# Substitutions in a minibinder against the Bacillus exosporium leader peptide

The target is the exosporium leader peptide from Bacillus.

Target sequence: MTGPTGATGATGMTGLGVTPAFGMLNTDPVTDIPAVTDTNIDFTVTGPFSGVILSTADNSITVGSTGVYAVTFSTGVSVFGEDSGILIINFTINDTVNFLSQIRIDLDQGNRIMVSKIVLLSLNQGDVLRVLIRLSSGPVSFGDASFVVEKVG

Starting binder sequence: SRKEEGRRLRKKLDRALAAGDAEAAEKYLNQLVEVWALGGAPPDAEVYVRIAREIIDWYKAKQEKLEKQ

Backbone model:
């Protein structure tokens, strides 16, 4: 369920003169999903939001105003059945790969780790953000993933 | 065997891509493409090679920018 409207007052990341905007998408909790090269991460859960459009059907967050956004992605990652696997993840802005957002993971089997990256992105009103599995190799799964935006300027 | 060599090279390429090592990744990709051209390429070979090449090119372009600063 989406969060209530009207509660968009000053949120922790906002400064003087910044209109609050924030939102979050998550994968299903406790469910690990095999990573597939060149596919967007499938988000099924919405978190609190204001001033953005969250879409689980489109796996996207669309920003409602031009500005600078802190954009965070985190995920658990695991590998089974082989010695190692890799996962390379990027944000996309309007389906164009953003280089600064890259997360690169090389993981041996038998471990589950959490990885995270935050970047500041200068975005225009209507920009559509997704999280792309750029490349996966080996039997890599991800889960407990969270995708968060917050306008900071 | 050719199939075993392909798997070994792919693993080396995977690690180089994850490390951001453009020089090593390009070396292993070139070797892997030659091995797969002789046969035994997996069904995902074309997609994998295309995307690996794009990532390598990105690493090279970023490295060139840093060296000019």
């Amino acid at each position: 369920m989406t969060g209530p409207t009207g509660a968009t007052g000053a949120t922790g990341m906002t400064g003087l003169g910044v209109t609050p905007a924030f939102g979050m998408l998550n994968t299903d909790p406790v469910t690990d999903i095999p990573a597939v090269t060149d596919t967007n991460i499938d988000f099924t859960v919405t978190g609190p939001f204001s001033g953005v459009i969250l879409s689980t059907a489109d796996n996207s967050i669309t920003v409602g105003s031009t500005g600078v956004y802190a954009v965070t992605f985190s995920t658990g990652v695991s590998v089974f059945g082989e010695d190692s696997g890799i996962l390379i993840i990027n944000f996309t802005i309007n389906d164009t790969v953003n280089f600064l957002s890259q997360i690169r993971i090389d993981l041996d089997q038998g471990n589950r780790i959490m990885v995270s990256k935050i970047v500041l992105l200068s975005l225009n009103q209507g920009d559509v953000l997704r999280v792309l599995i750029r490349l996966s190799s080996g039997p890599v799964s991800f889960g407990d993933a969270s995708f968060v935006v917050e306008k900071v300027g | 065997s050719r199939k075993e060599e392909g798997r070994r090279l792919r693993k080396k390429l995977d690690r180089a891509l994850a490390a951001g090592d453009a020089e090593a990744a390009e070396k292993y990709l070139n070797q892997l493409v030659e091995v797969w051209a002789l046969g035994g390429a997996p069904p995902d070979a074309e997609v994998y090679v295309r995307i690996a090449r794009e990532i390598i090119d990105w690493y090279k372009a970023k490295q060139e920018k840093l060296e000019k600063q």

All structures and outcomes here are computed predictions, plausible but untested by experiment.

## 1. K62Y

Lys62, in the binder's third helix, has no lasting contact with the target. With tyrosine there, the variant is superior by the score and becomes the baseline. Tyr62 makes no lasting contact either, so the contacts do not explain the gain.

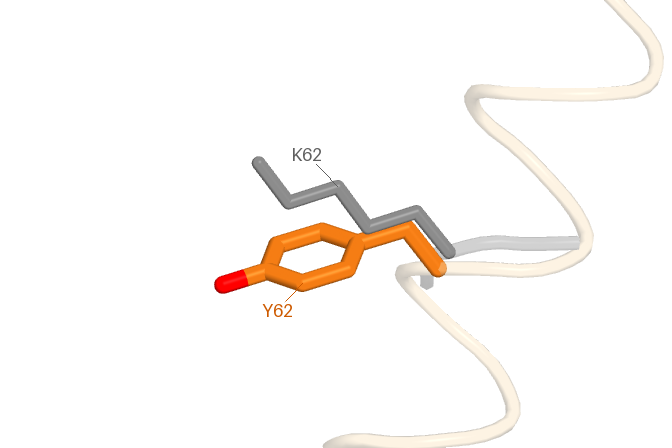
K62Y, with the old side chain gray and the new one orange; target residues, otherwise blue, are too distant to appear. The close-ups each come from a single predicted structure, whose polar contacts are dashed; some don't hold up in repeat predictions, and the text doesn't count them.

## 2. I55L

Binder Ile55, in helix 3, rests against target Arg134 and Leu135. The variant is level with the baseline by the score and is not kept. Leucine retains target Leu135 and trades Arg134 for Ile88, suggesting that either aliphatic shape suits this patch.

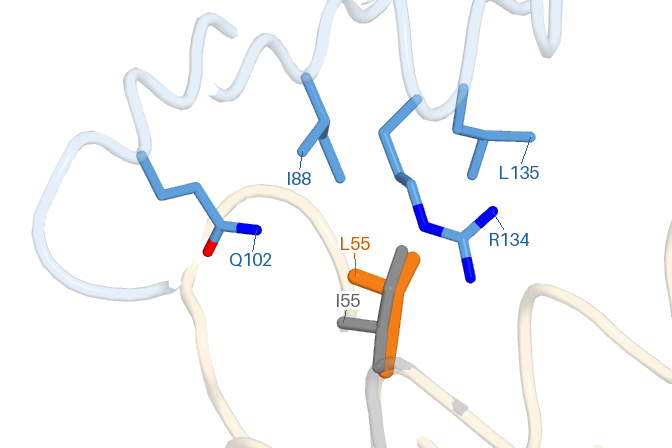
I55L beside target Ile88, Gln102, Arg134 and Leu135.

## 3. W58I

Trp58 in binder helix 3 lies against target Phe99. The score is essentially unchanged, and the baseline stands. Isoleucine still reaches Phe99, while a few contacts shift elsewhere, so a large aromatic ring seems unnecessary here.

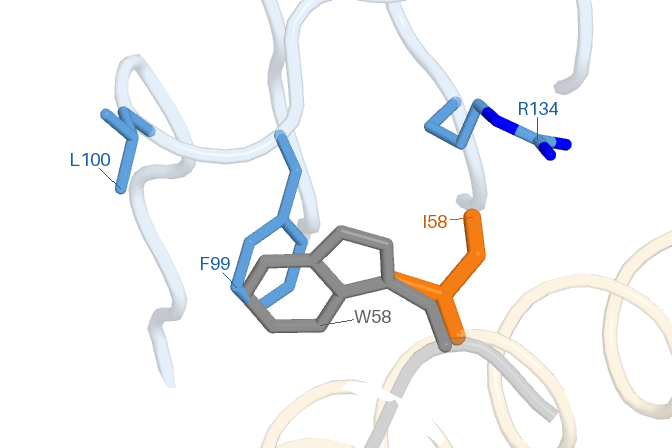
W58I with target Phe99, Leu100 and Arg134.

## 4. E54L

Binder Glu54, in helix 3, forms a salt bridge with target Arg134. By the score, leucine is far inferior, and Glu54 stays. The variant cannot be placed reliably on the target. Plausibly, a nonpolar side chain is a poor neighbor for the arginine's charged tip.

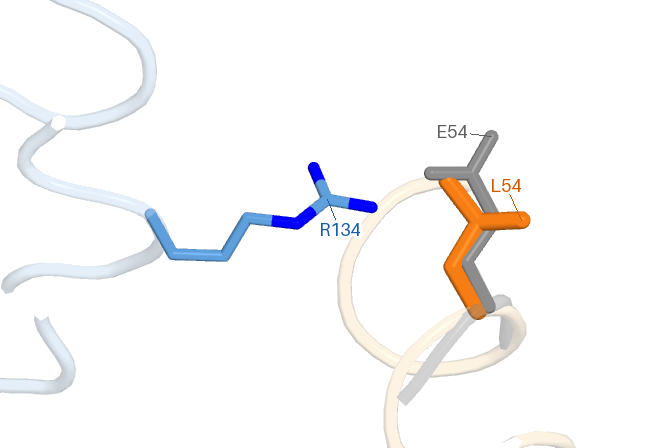
E54L overlaid on the baseline pose, next to target Arg134.

## 5. A18I

Ala18 in binder helix 1 touches target Ile86 and makes a backbone hydrogen bond to target Arg104. This variant is far superior by the score and becomes the baseline.

Ile18 keeps that bond and lies against target Ile86, Ile88, Arg104, Ile105 and Asp106. The larger, branched side chain probably fills space over these strands that alanine leaves empty, burying more nonpolar surface. Elsewhere, binder Arg10 gains a hydrogen bond to the backbone of target Ser136, binder Tyr59 meets target Phe99, and binder Arg15 loses its salt bridge to target Asp106.

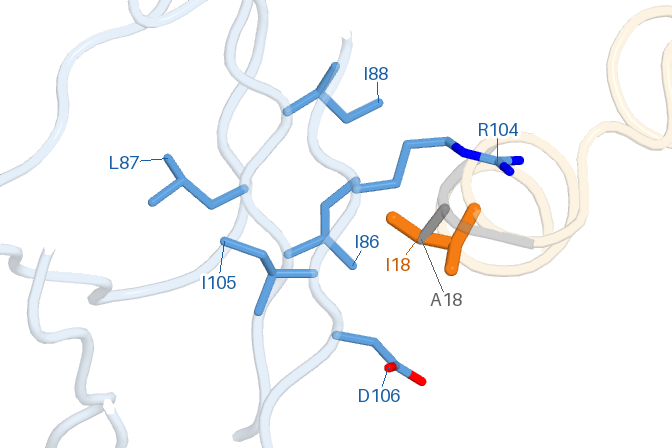
A18I among target Ile86, Leu87, Ile88, Arg104, Ile105 and Asp106.

## 6. I51Y/E54W

In binder helix 3, Ile51 contacts target Thr37, Asp38, Arg134 and Leu135, while Glu54 pairs with that same arginine. The combination proves far inferior by the score and is dropped. No dependable pose emerges. Crowding by the rings and loss of the charge pair could both contribute.

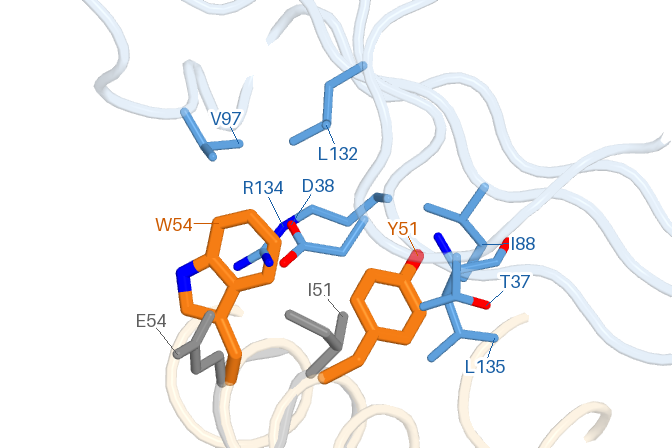
I51Y/E54W overlaid on the baseline pose, with target Thr37, Asp38, Arg134 and Leu135.

## 7. I18A/V49R

Binder Ile18 covers the target strands around Ile86 and Ile105, whereas Val49 in helix 3 has no regular partner on the target. The variant is far inferior by the score and is discarded.

Ala18 retains only target Ile86 and the backbone bond to Arg104. Binder Arg10 loses its hydrogen bonds, although binder Arg15 gains salt bridges to target Asp106 and Asp108. Undoing variant 5 probably suffices to explain the decline, leaving the effect of V49R unknown.

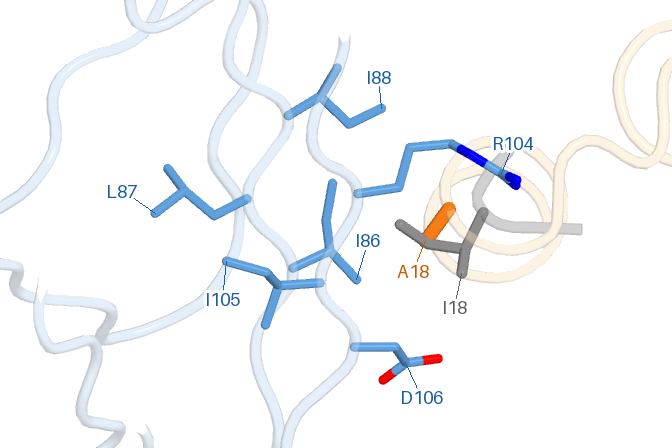
I18A facing target Ile86, Ile88, Arg104, Ile105 and Asp106.

## 8. D14E/I18A

Binder Asp14 touches target Ile86 and hydrogen-bonds to target Ser137. One turn along helix 1, Ile18 spans the strand patch. The score rates this pair far inferior, so the baseline holds.

Glu14 preserves the aspartate's partners, but Ala18 keeps only its backbone bond, and binder Arg10 again loses its hydrogen bonds. The missing isoleucine is the likelier cause, though D14E is not tested alone.

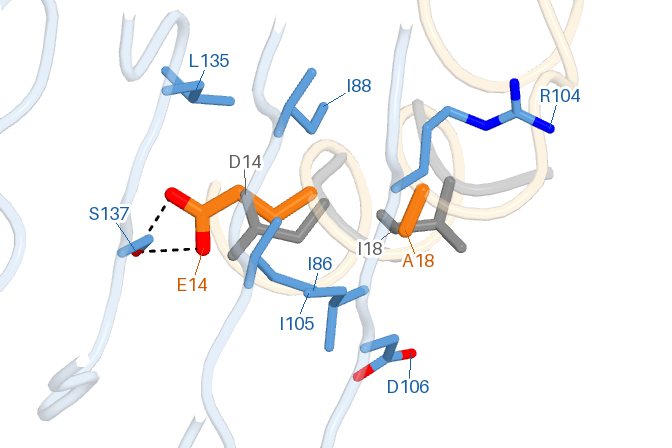
D14E/I18A with target Ile86, Arg104, Asp106 and Ser137.

## 9. K11R

Lys11 in binder helix 1 forms a salt bridge with Asp83 in a target loop. Arginine is inferior by the score, and lysine remains. Despite carrying the same charge, Arg11 holds no persistent contact, perhaps because its longer, flat-ended side chain fits the loop less well.

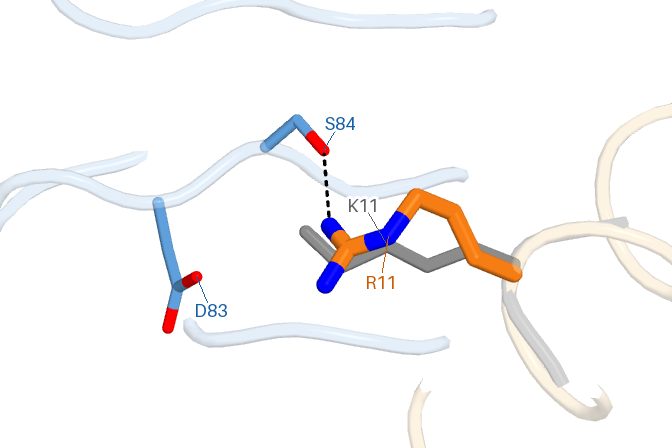
K11R near target Asp83 and Ser84.

## 10. D14T/A19Q

In helix 1, binder Asp14 contacts target Ile86 and Ser137, and binder Ala19 only grazes target Arg104. The result is far inferior by the score and is not carried forward.

Thr14 touches both of the aspartate's partners but lacks its hydrogen bond, and Gln19 stays peripheral. Binder Arg10 also loses its bonds to target Ser136 and Ser137. A disrupted polar network may be responsible, but the two substitutions cannot be separated.

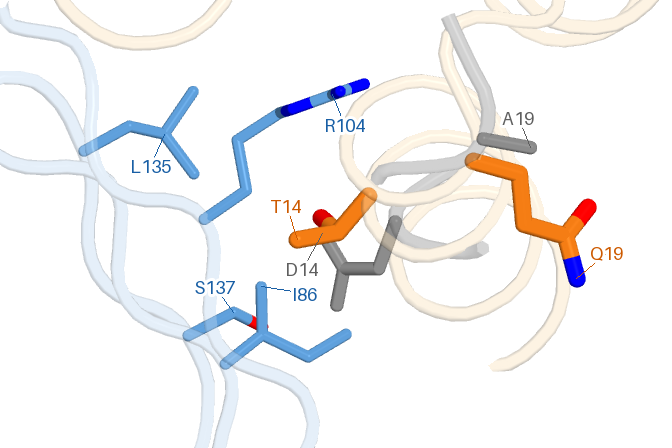
D14T/A19Q beside target Ile86, Arg104, Leu135 and Ser137.

## 11. I18E

Binder Ile18 sits against target Ile86, Ile88 and the stretch from Arg104 to Asp106. Glutamate here is far inferior by the score and is rejected. The binder's placement becomes uncertain. Burying a carboxylate among isoleucines and near an aspartate is probably costly, even with an arginine close by.

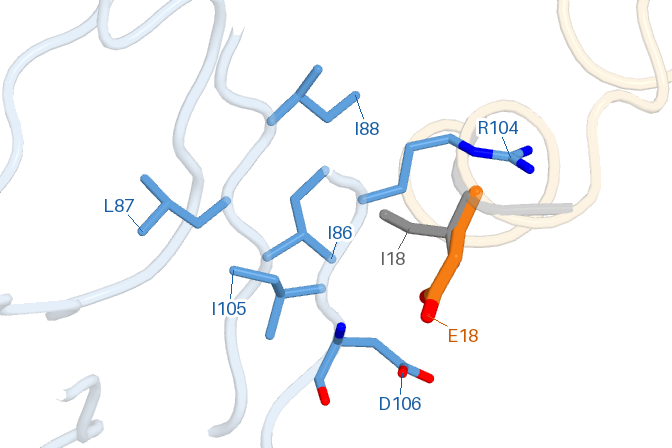
I18E overlaid on the baseline pose, among target Ile86, Ile88, Arg104 and Asp106.

## 12. V47Y/Y62K

Binder Val47, in helix 3, touches target Thr37, and in the current baseline binder Tyr62 leans on target Phe99. Together the substitutions are far inferior by the score, and neither is kept. There is no trustworthy pose to inspect. Y62K reverses an earlier gain, and Tyr47 may crowd the target's Thr37 loop, but their shares are unknown.

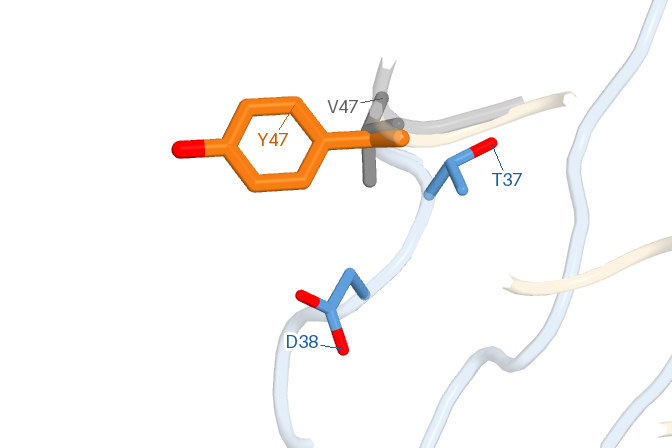
V47Y next to target Thr37 and Asp38.

## 13. D14T/A52E

Binder Asp14 engages target Ile86 and Ser137, while Ala52 in binder helix 3 just brushes target Leu135. By the score the variant is far inferior, leaving the baseline in place.

The binder shifts: Thr14 hydrogen-bonds to target Arg104 and Asp106, and Glu52 pairs with that arginine. Binder Lys11 leaves target Asp83 for Asp106 and Asp108, and binder Ile18 loses target Ile86. The new salt bridges apparently do not make up for the original fit.

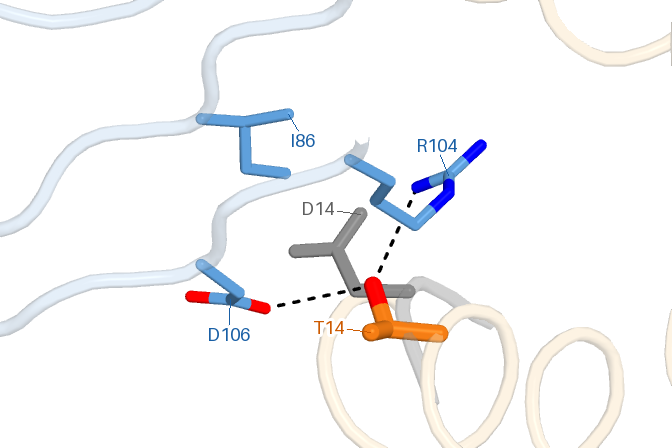
D14T with the baseline binder overlaid on the new pose, near target Ile86, Arg104 and Asp106.

## 14. I51Y

Binder Ile51 nestles against target Thr37, Asp38, Arg134 and Leu135. On its own, tyrosine is far inferior by the score and is set aside. The model finds no convincing placement, which suggests too little room for a ring. This substitution alone could account for the outcome of variant 6.

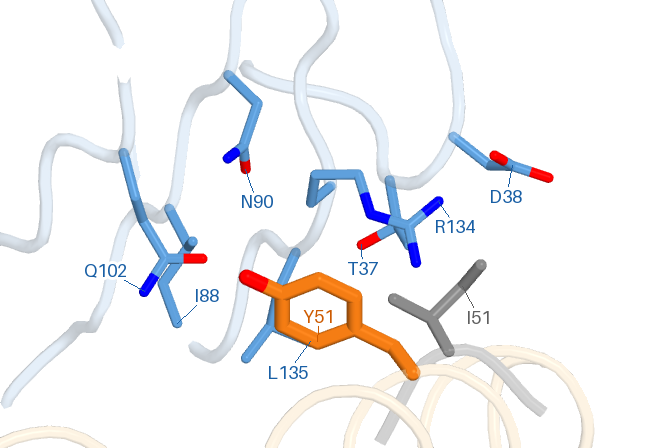
I51Y amid target Thr37, Asp38, Arg134 and Leu135.

## 15. R10L/R50Q

Arg10 in binder helix 1 hydrogen-bonds to target Ser137 and the Ser136 backbone. Arg50 in binder helix 3 pairs with target Asp38. Replacing both gives a far inferior variant by the score, so both stay. The pose is unresolved. Leucine's side chain cannot donate hydrogen bonds and glutamine has no charge, so either loss could matter.

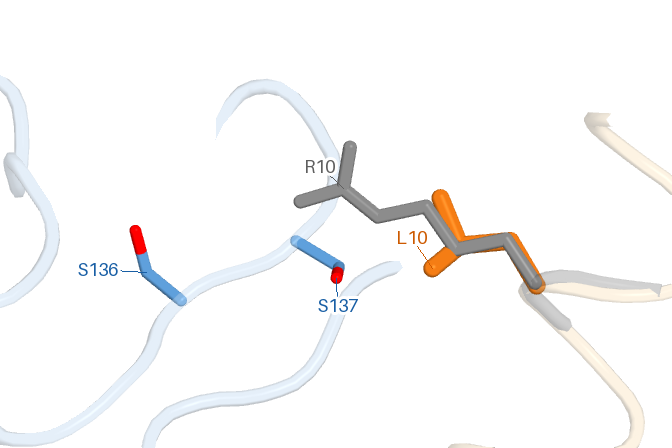
R10L overlaid on the baseline pose, by target Ser136 and Ser137.

## 16. I51A/W58E

Binder Ile51 contacts target Thr37, Asp38, Arg134 and Leu135, and binder Trp58 now touches target Asn90, Val97, Phe99 and Arg134. Superior by the score, this variant becomes the baseline.

Ala51 keeps only target Leu135. Glu58 still meets target Phe99 and adds a salt bridge to Arg134. Binder Ile55 gains target Ile88, while binder Arg50 loses its bridge to target Asp38. Another acid beside the target arginine may help, as may reduced crowding at position 51, but neither substitution is tested alone.

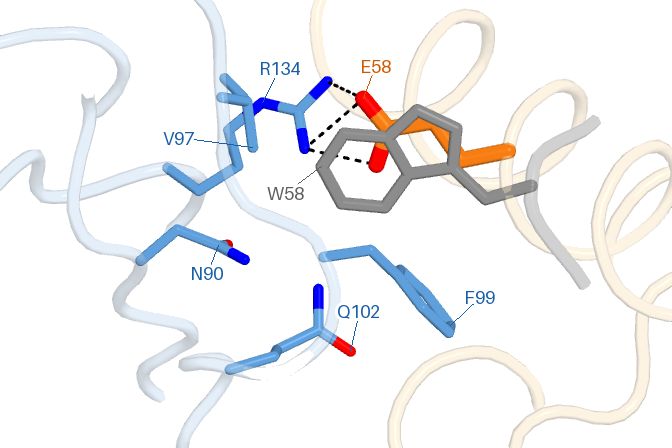
W58E with target Asn90, Val97, Phe99, Gln102 and Arg134.

## 17. R50V

Binder Arg50 now only skims target Asp38. The score shows no real difference, and the baseline is retained. Val50 has no stable target contact, so this position seems to contribute little in this background.

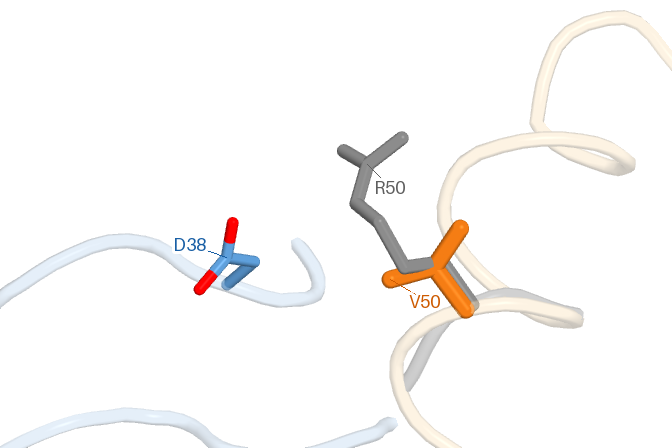
R50V near target Asp38.

## 18. I18A/E58F

Binder Ile18 covers target Ile86 and Arg104 through Asp106, and binder Glu58 engages target Phe99 and Arg134. This pair comes out far inferior by the score and is dropped.

Ala18 holds only its backbone bond. Phe58 touches target Val97 and Phe99, but the salt bridges from binder positions 54 and 58 both disappear. Lost packing at position 18 probably matters, as before, and the lost charge pairs may add to the cost.

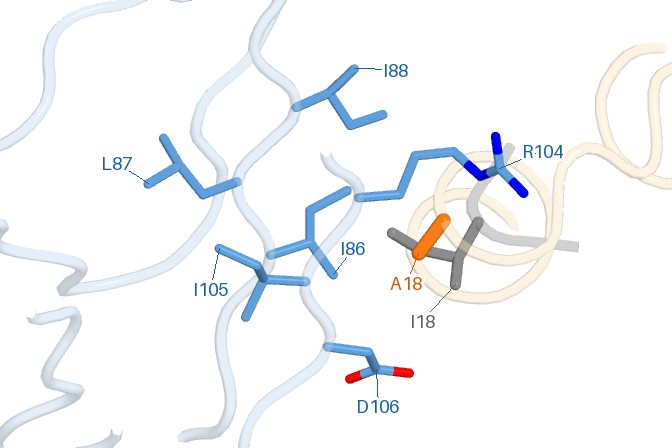
I18A against target Ile86, Ile88, Arg104, Ile105 and Asp106.

## 19. E54K/Y59E

In helix 3, binder Glu54 pairs with target Arg134, while binder Tyr59 rests on target Phe99 and hydrogen-bonds to Gln102. The variant is inferior by the score and is not adopted.

Lys54 scarcely reaches the arginine, Glu59 keeps only the phenylalanine contact, and binder Ile18 loses its backbone bond. Charge repulsion and lost hydrogen bonds are plausible causes. The decline is milder than for E54L, perhaps because binder Glu58 now offers the arginine another partner.

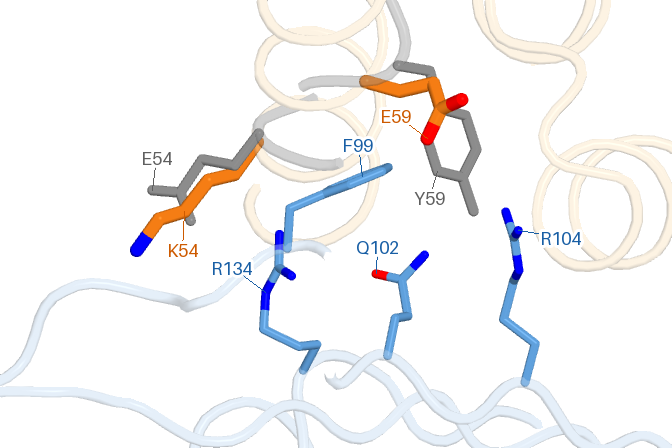
E54K/Y59E beside target Phe99, Gln102, Arg104 and Arg134.

## The best design and what the target wants

Variant 16, carrying A18I/I51A/W58E/K62Y, ranks highest and is far superior to the start by the score.

Final binder sequence: SRKEEGRRLRKKLDRALIAGDAEAAEKYLNQLVEVWALGGAPPDAEVYVRAAREIIDEYKAYQEKLEKQ

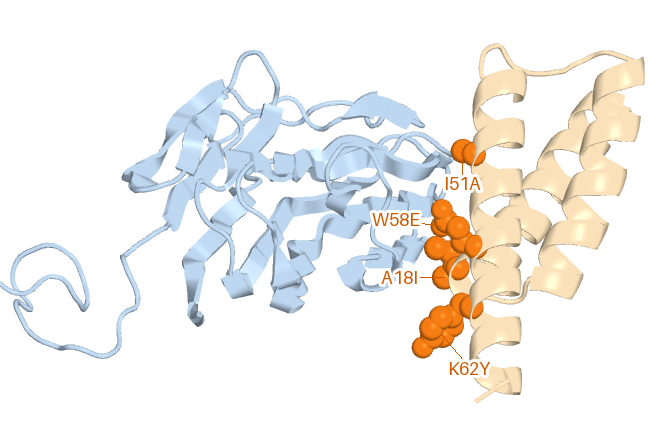
The final complex, with the target pale blue, the binder pale orange and the A18I/I51A/W58E/K62Y side chains as orange spheres.

Binder helices 1 and 3 carry a confidently predicted interface. In helix 1, the predictions most clearly favor a branched hydrophobic residue, isoleucine, at position 18, over target Ile86 and Arg104 through Asp106. Nearby they favor specific polar partners: binder Arg10 and Asp14 for the target's Ser136 and Ser137 segment, and binder Lys11 for target Asp83.

In helix 3, they favor acids at positions 54 and 58 for target Arg134, and an aliphatic residue at 55, which joins binder Leu17, Tyr48 and Ala51 around target Leu135. Tyrosines at 59 and 62 suit target Phe99.

The predictions argue against alanine or glutamate at binder position 18, arginine at 11, a bulky ring at 51 and a nonpolar residue at 54. Threonine at 14, leucine at 10 and tyrosine at 47 also look unfavorable, although each is seen only alongside another substitution.